Antibody Fv variants against beta-hydroxyacyl-ACP dehydratase

The target is beta-hydroxyacyl-ACP dehydratase from Gammaproteobacteria: MTVWCKTAEPFANDHPCLAGHFPGNPIVPGTLILDRVIELLEHHLTEFSINEIITAKFMQPLLPEQGFKLRAEVKPGQISFECVVDDQTITAGKLAYIESGSNL

The starting Fv, numbered sequentially along each chain: VH: QVQLQESGPGLVKPSQTLSLTCSFSGFSLTESEVGIGWIRQPSGKGLEWLAYIKLDDPPLYNPSLKSRLTISKDTSKNQVSLKITSVTAADTAVYFCARGHFGVFNYWGQGTLVTVSS VL: DIQMTQSTSSLSASVGDRVTITCRASQRIDGNLAWYQQKPGKAVKLLIYYARDLKSGVPSRFSGSGSGTDYTLTISSLQQEDFATYFCQQFYSQSWTFGQGTKLEIK

Predicted starting complex, target first:
Amino acid sequence: MTVWCKTAEPFANDHPCLAGHFPGNPIVPGTLILDRVIELLEHHLTEFSINEIITAKFMQPLLPEQGFKLRAEVKPGQISFECVVDDQTITAGKLAYIESGSNL
Amino acid sequence: QVQLQESGPGLVKPSQTLSLTCSFSGFSLTESEVGIGWIRQPSGKGLEWLAYIKLDDPPLYNPSLKSRLTISKDTSKNQVSLKITSVTAADTAVYFCARGHFGVFNYWGQGTLVTVSS
Amino acid sequence: DIQMTQSTSSLSASVGDRVTITCRASQRIDGNLAWYQQKPGKAVKLLIYYARDLKSGVPSRFSGSGSGTDYTLTISSLQQEDFATYFCQQFYSQSWTFGQGTKLEIK
Repeated sequence: MTVWCKTAEPFANDHPCLAGHFPGNPIVPGTLILDRVIELLEHHLTEFSINEIITAKFMQPLLPEQGFKLRAEVKPGQISFECVVDDQTITAGKLAYIESGSNL
Repeated sequence: QVQLQESGPGLVKPSQTLSLTCSFSGFSLTESEVGIGWIRQPSGKGLEWLAYIKLDDPPLYNPSLKSRLTISKDTSKNQVSLKITSVTAADTAVYFCARGHFGVFNYWGQGTLVTVSS
Repeated sequence: DIQMTQSTSSLSASVGDRVTITCRASQRIDGNLAWYQQKPGKAVKLLIYYARDLKSGVPSRFSGSGSGTDYTLTISSLQQEDFATYFCQQFYSQSWTFGQGTKLEIK
């Protein structure tokens, strides 16, 4: 069981997904946050394939130009994660994964 | 306001079981990935992690002490207990409980001294 | 177990000094390191997590650095209230271990 911390780059103000989410008051959609979390985890955990979002809770909005810290704990069959901005958890969740089955 | 307070017997005779209780407020074990850890410090020495418990996961124990340790929780009372069996003079220390989150102990109690002596 | 070594057990310094405290892990821990401050009669206080991130409310004169196996805590201008014992802790593995501590004393 391993704990990781990674810094996620901010989403730019001109990111295509922000234009329709919400004019005059842009926030990063929860699905985009989860996509970034999965991307970061799979890039750093090359033997894992994330195949399910078990839970996700969005406690505070993520604004354009805000970066976040991703922390994660790997458990049997499950990853627990949190996204943190300024020492505050903004998103938390649990993901299911399968191991790639490679010993290469 | 997060607060933790340890309570224990102060004095324990060798071979007995040491029982400690952590009472906490300002948070709950139902919060995501929050847990309670026990850490001890013999006089003039460093810190030694003993055990850790979260709501939905099996307890974790320091491998060198695992056979002597039992951690348990009472979520409704905001309490966590630790038992250490077969104590010796080497178990004399200040015992801390601390709120843990992803391996970091972000809030600590003030500690309680336990002396193992005849 | 991952051993954490603070090679200096005691360090003397004056108010206003820049102070550096070191911590070495027996294997790579990838920044999974925290720094704590301990004063007699007070609860242990978290200063830094993830090697360089300040906990909310910790003065900006504290900073952390390092990677791999070698980590440092720096106090840029030492204050009277900073005389304490400082511990590093790894959380790369779930057999959490601490350095033996560095006591910072008035010169």

All structures and binding effects described here are computed predictions, not laboratory measurements.

1. Heavy-chain S32K + light-chain D53Q makes predicted binding much weaker. In the starting design, S32 in CDR-H1 hydrogen-bonds to target E82, while D53 in CDR-L2 packs against target K69 and forms a salt bridge with it. The variant cannot be placed reliably on the target. Losing the charge opposite K69 may contribute, but the two changes cannot be separated. The starting design remains the current lead.

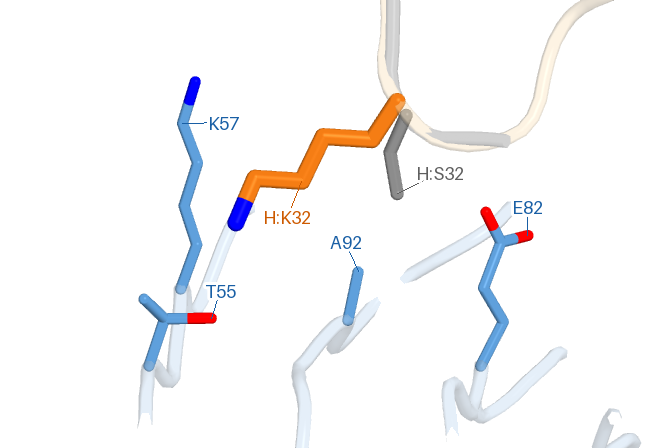
Heavy-chain S32K overlaid on the earlier pose, with the old side chain gray, the new one orange, and target T55, K57, E82 and A92 blue. These views use one predicted model apiece and draw its polar contacts as dashes; a bond that most other predictions lack is treated as absent in the text.

2. With heavy-chain F102I, predicted affinity decreases sharply. F102 in CDR-H3 lies against the target's strands, touching R71, A72, E73, S80, F81 and E82. Isoleucine yields no dependable binding pose, which suggests that a smaller, branched hydrophobic group cannot replace the flat ring. F102 stays.

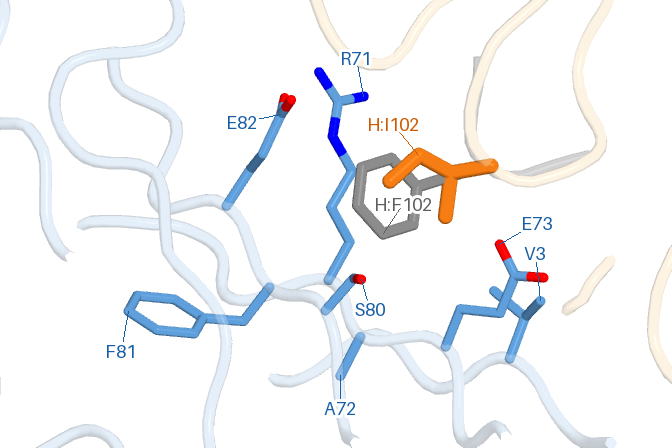
Heavy-chain F102I on the earlier pose, with target R71, A72, E73, S80, F81 and E82.

3. Light-chain R52E + D53W increases predicted affinity. In CDR-L2, R52 has no consistent target partner, whereas E52 forms a salt bridge with target K69. W53 gives up the aspartate's bridge and rests against target K69, V85 and D86. The lysine thus keeps an acidic partner while a nearby positive charge disappears, a plausible benefit, though either change could be responsible. This variant becomes the current lead.

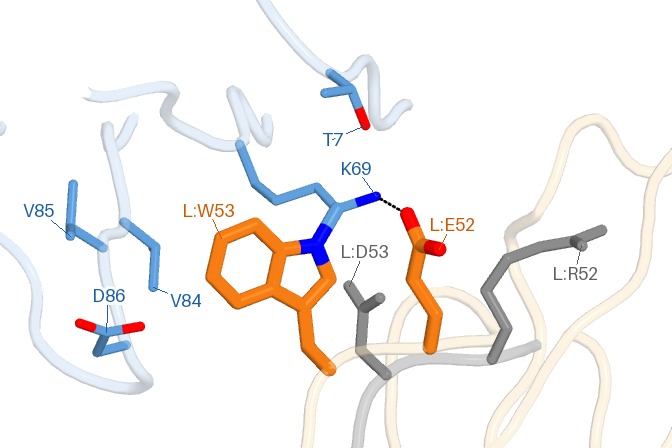
Light-chain R52E + D53W with target T7, K69, V84, V85 and D86.

4. Heavy-chain F102Y + light-chain Y49N gives far weaker predicted binding. The first change adds a hydroxyl to the ring lying on the target's strands. The second shortens a framework residue that packs against and hydrogen-bonds to target D87. No reliable pose emerges, and either disturbance could account for that. Neither change is kept.

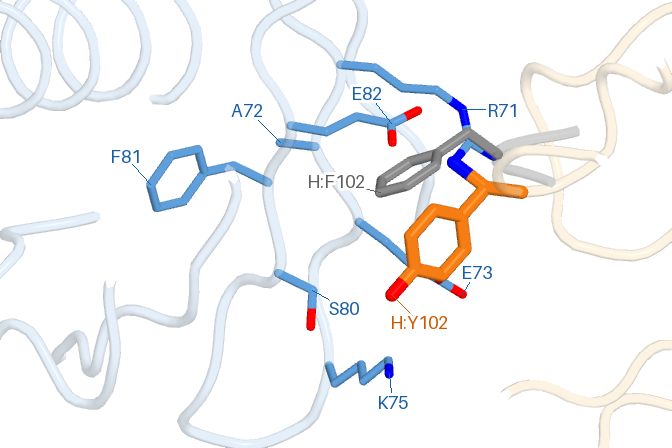
Heavy-chain F102Y with target R71, A72, E73, K75, S80, F81 and E82.

5. For heavy-chain L60I + F102L, predicted affinity decreases greatly. L60 in CDR-H2 touches target M1 in the current lead, but the variant's contacts are uncertain. Removing the aromatic ring of heavy-chain F102 is a likely cause, given variant 2, although L60I may add to the loss. The current lead is unchanged.

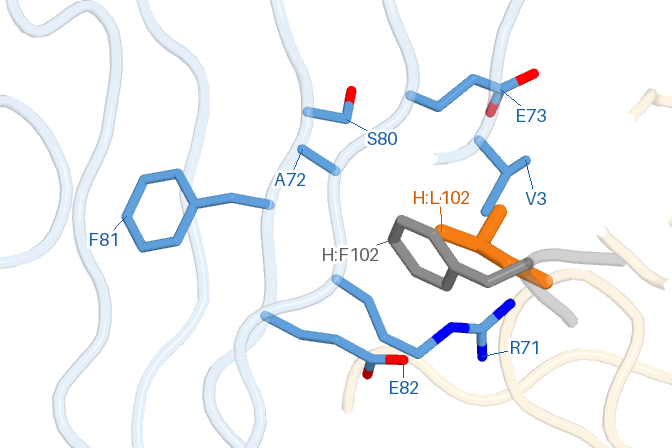
Heavy-chain F102L with target V3, R71, A72, E73, S80, F81 and E82.

6. Heavy-chain S32R + light-chain Y50F makes predicted binding much stronger. S32 only grazes target E82 in the current lead, while the longer, positive arginine forms a salt bridge with it and packs against target A92. In CDR-L2, Y50 contacts target C5, K69 and R71, hydrogen-bonding to the last; F50 loses that bond and lies against target V3, C5 and R71. The new charge pair is an appealing explanation, but neither change is tested alone. Both are carried forward.

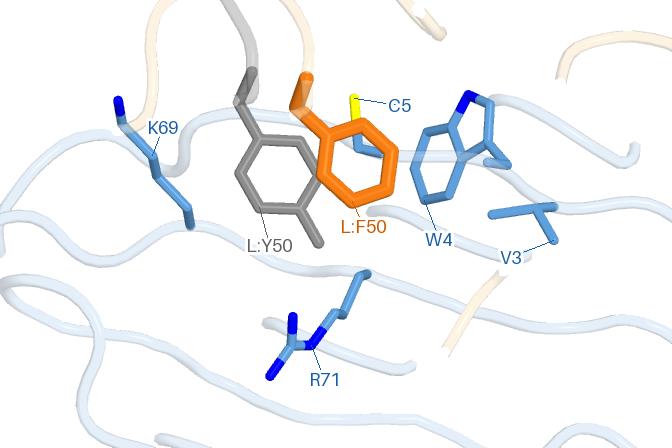
Light-chain Y50F with target V3, W4, C5, K69 and R71.

7. With light-chain W53D, predicted affinity increases. The tryptophan packs against target C5, K69 and V84; the aspartate keeps the K69 contact and restores the salt bridge. Elsewhere, heavy-chain F102 gains a backbone hydrogen bond to target W4, while heavy-chain H101 loses its bond to target E82. Charge pairing seems to suit this site better than bulk, which suggests that light-chain R52E drives the gain in variant 3. This variant is now the current lead.

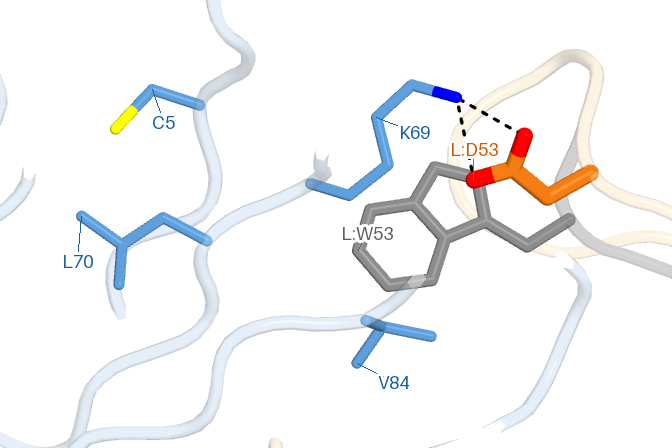
Light-chain W53D with target C5, K69, L70 and V84.

8. Heavy-chain F102S + light-chain S56Y leaves predicted binding far weaker. F102 now contacts target T2, W4, R71, A72, E73 and E82, a surface that a small polar serine is unlikely to cover. S56 in CDR-L2 has a backbone hydrogen bond with target D87. The variant has no trustworthy pose, and the tyrosine's share of the loss is unknown. Both changes are dropped.

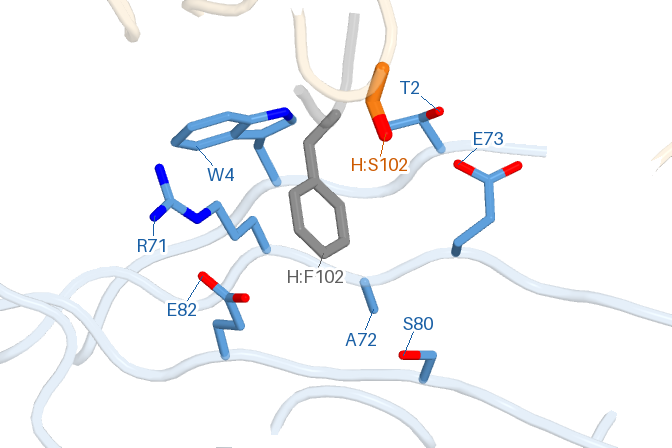
Heavy-chain F102S on the earlier pose, with target T2, W4, R71, A72, E73, S80 and E82.

9. Heavy-chain R32K + light-chain F91M causes a large decrease in predicted affinity. R32 pairs with target E82, and F91 in CDR-L3 packs against target W4; the replacements cannot be positioned with confidence. Lysine keeps the charge but lacks arginine's broad guanidinium group, and methionine is hydrophobic but has no ring. Either difference could matter, and the current lead stands.

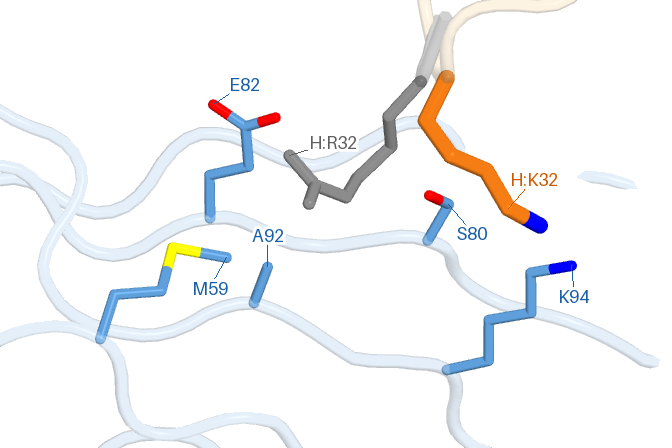
Heavy-chain R32K on the earlier pose, with target M59, S80, E82, A92 and K94.

10. With heavy-chain R32S + light-chain Q94E, predicted binding is much weaker. Serine cannot form the salt bridge to target E82. Q94 in CDR-L3 lightly brushes target M1, T2 and E73, so a glutamate there might be repelled by E73. No convincing pose is found. Because earlier leads dock with heavy-chain S32, that change alone seems unlikely to explain this. The variant is set aside.

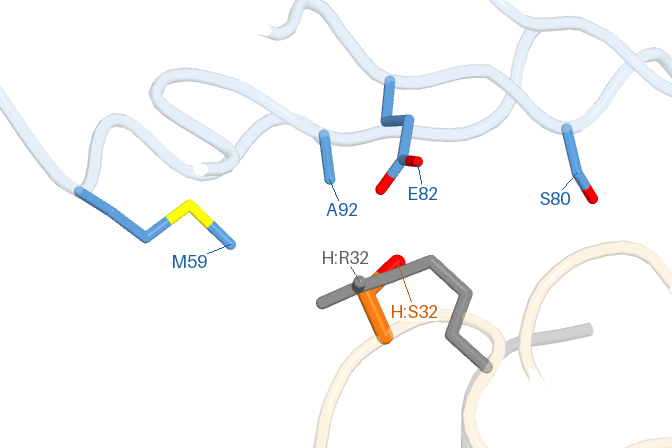
Heavy-chain R32S with target M59, S80, E82 and A92.

11. Heavy-chain R32S + light-chain Q94D also decreases predicted affinity steeply. The arginine facing target E82 is again removed, and the acid introduced near target E73 is one carbon shorter. The pose remains undefined, so shortening the acid offers no rescue in this pairing. The current lead is retained.

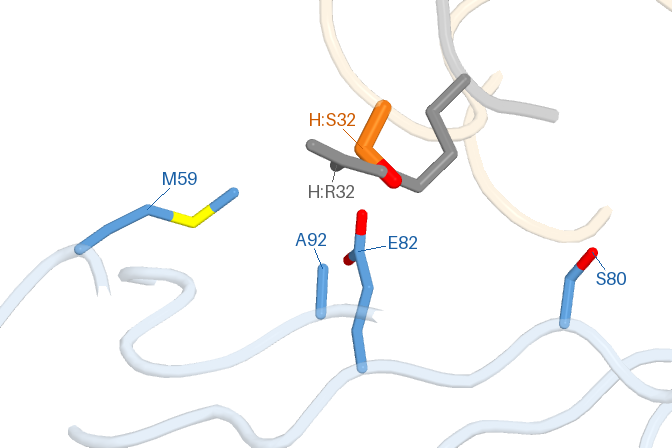
Heavy-chain R32S, shown beside target M59, S80, E82 and A92.

12. Light-chain L54W leaves predicted affinity essentially unchanged. This CDR-L2 position makes only marginal contact with target D87, as either leucine or tryptophan. The larger side chain apparently finds no extra target surface to cover, and it is not adopted.

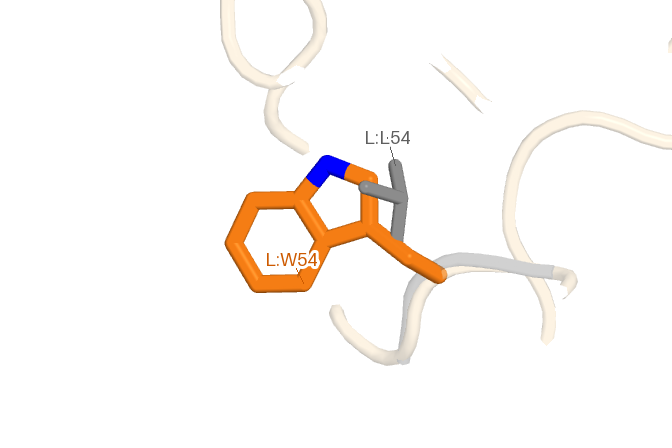
Light-chain L54W, with no target residue near enough to be drawn.

13. Light-chain Q94E alone makes predicted binding far weaker. The glutamine only skims target M1, T2 and E73, yet its similarly sized acidic counterpart leaves no reliable pose. Repulsion from target E73 is a reasonable inference and fits variants 10 and 11 as well. A residue with little direct contact can still be sensitive to charge. Q94 is kept.

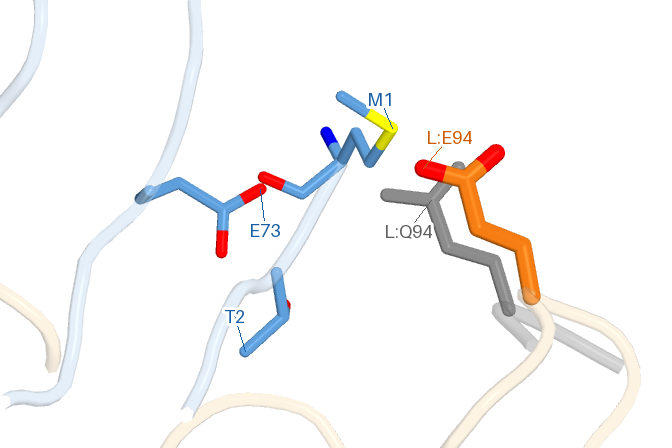
Light-chain Q94E on the earlier pose, with target M1, T2 and E73.

14. For light-chain L54P + F91V, predicted affinity decreases sharply. P54 loses the faint contact with target D87, while V91 still touches target W4 and adds a backbone hydrogen bond with target T2. Heavy-chain R32, E33 and F102 lose packing against target E82, E73 and T2, respectively. The smaller valine may shift the interface, or proline may strain CDR-L2. Neither enters the current lead.

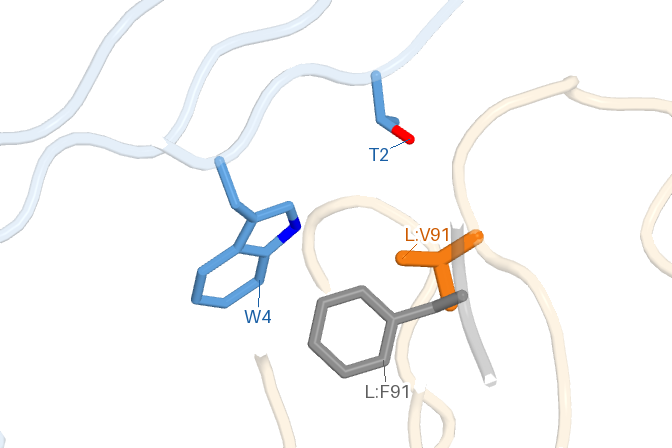
Light-chain F91V with target T2 and W4.

15. Light-chain L54Y gives much weaker predicted binding. Like leucine, tyrosine scarcely reaches target D87. Heavy-chain E33 loses packing against target E73, but heavy-chain H101 and V104 gain contacts with target E82 and W4, respectively. These shifts do not explain so large a loss, especially since tryptophan is tolerated here. The leucine stays.

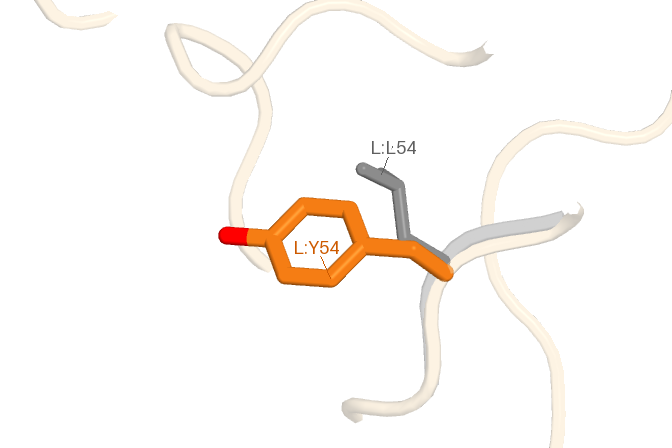
Light-chain L54Y, with no target residue within drawing range.

The best design overall is variant 7, which carries heavy-chain S32R and light-chain Y50F + R52E. Its interface is modelled with confidence, and its predicted binding is much stronger than that of the starting design.

Its sequence: VH: QVQLQESGPGLVKPSQTLSLTCSFSGFSLTEREVGIGWIRQPSGKGLEWLAYIKLDDPPLYNPSLKSRLTISKDTSKNQVSLKITSVTAADTAVYFCARGHFGVFNYWGQGTLVTVSS VL: DIQMTQSTSSLSASVGDRVTITCRASQRIDGNLAWYQQKPGKAVKLLIYFAEDLKSGVPSRFSGSGSGTDYTLTISSLQQEDFATYFCQQFYSQSWTFGQGTKLEIK

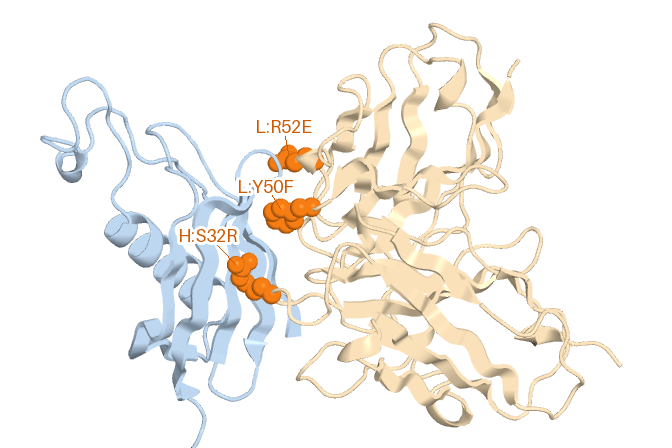
The whole final complex, with the target pale blue, the binder pale orange, and side chains that differ from the start as orange spheres.

Against this target, the predictions favor aromatic packing supported by matched charges. Heavy-chain F102 covers the target's strands around W4, R71, E73 and E82, and every variant that replaces it has much lower predicted affinity, although only isoleucine is tested alone. Light-chain Y49, F50 and F91 add rings around target W4, while light-chain Y49 and S56 hydrogen-bond to target D87.

The favored charges are arginine at heavy-chain position 32, facing target E82, and acids at light-chain positions 52 and 53, facing target K69, with E52 also reaching target K6. Heavy-chain E33 and D57 pair with target K75, and heavy-chain K54 with target E73, though no variant tests these pairs.

The predictions argue against removing the ring at heavy-chain position 102, trading the acid at light-chain position 53 for tryptophan, or placing an acid at light-chain position 94, where neutral glutamine is preferred. Light-chain position 54 is best left as leucine, since tryptophan brings no predicted gain and tyrosine a large predicted loss.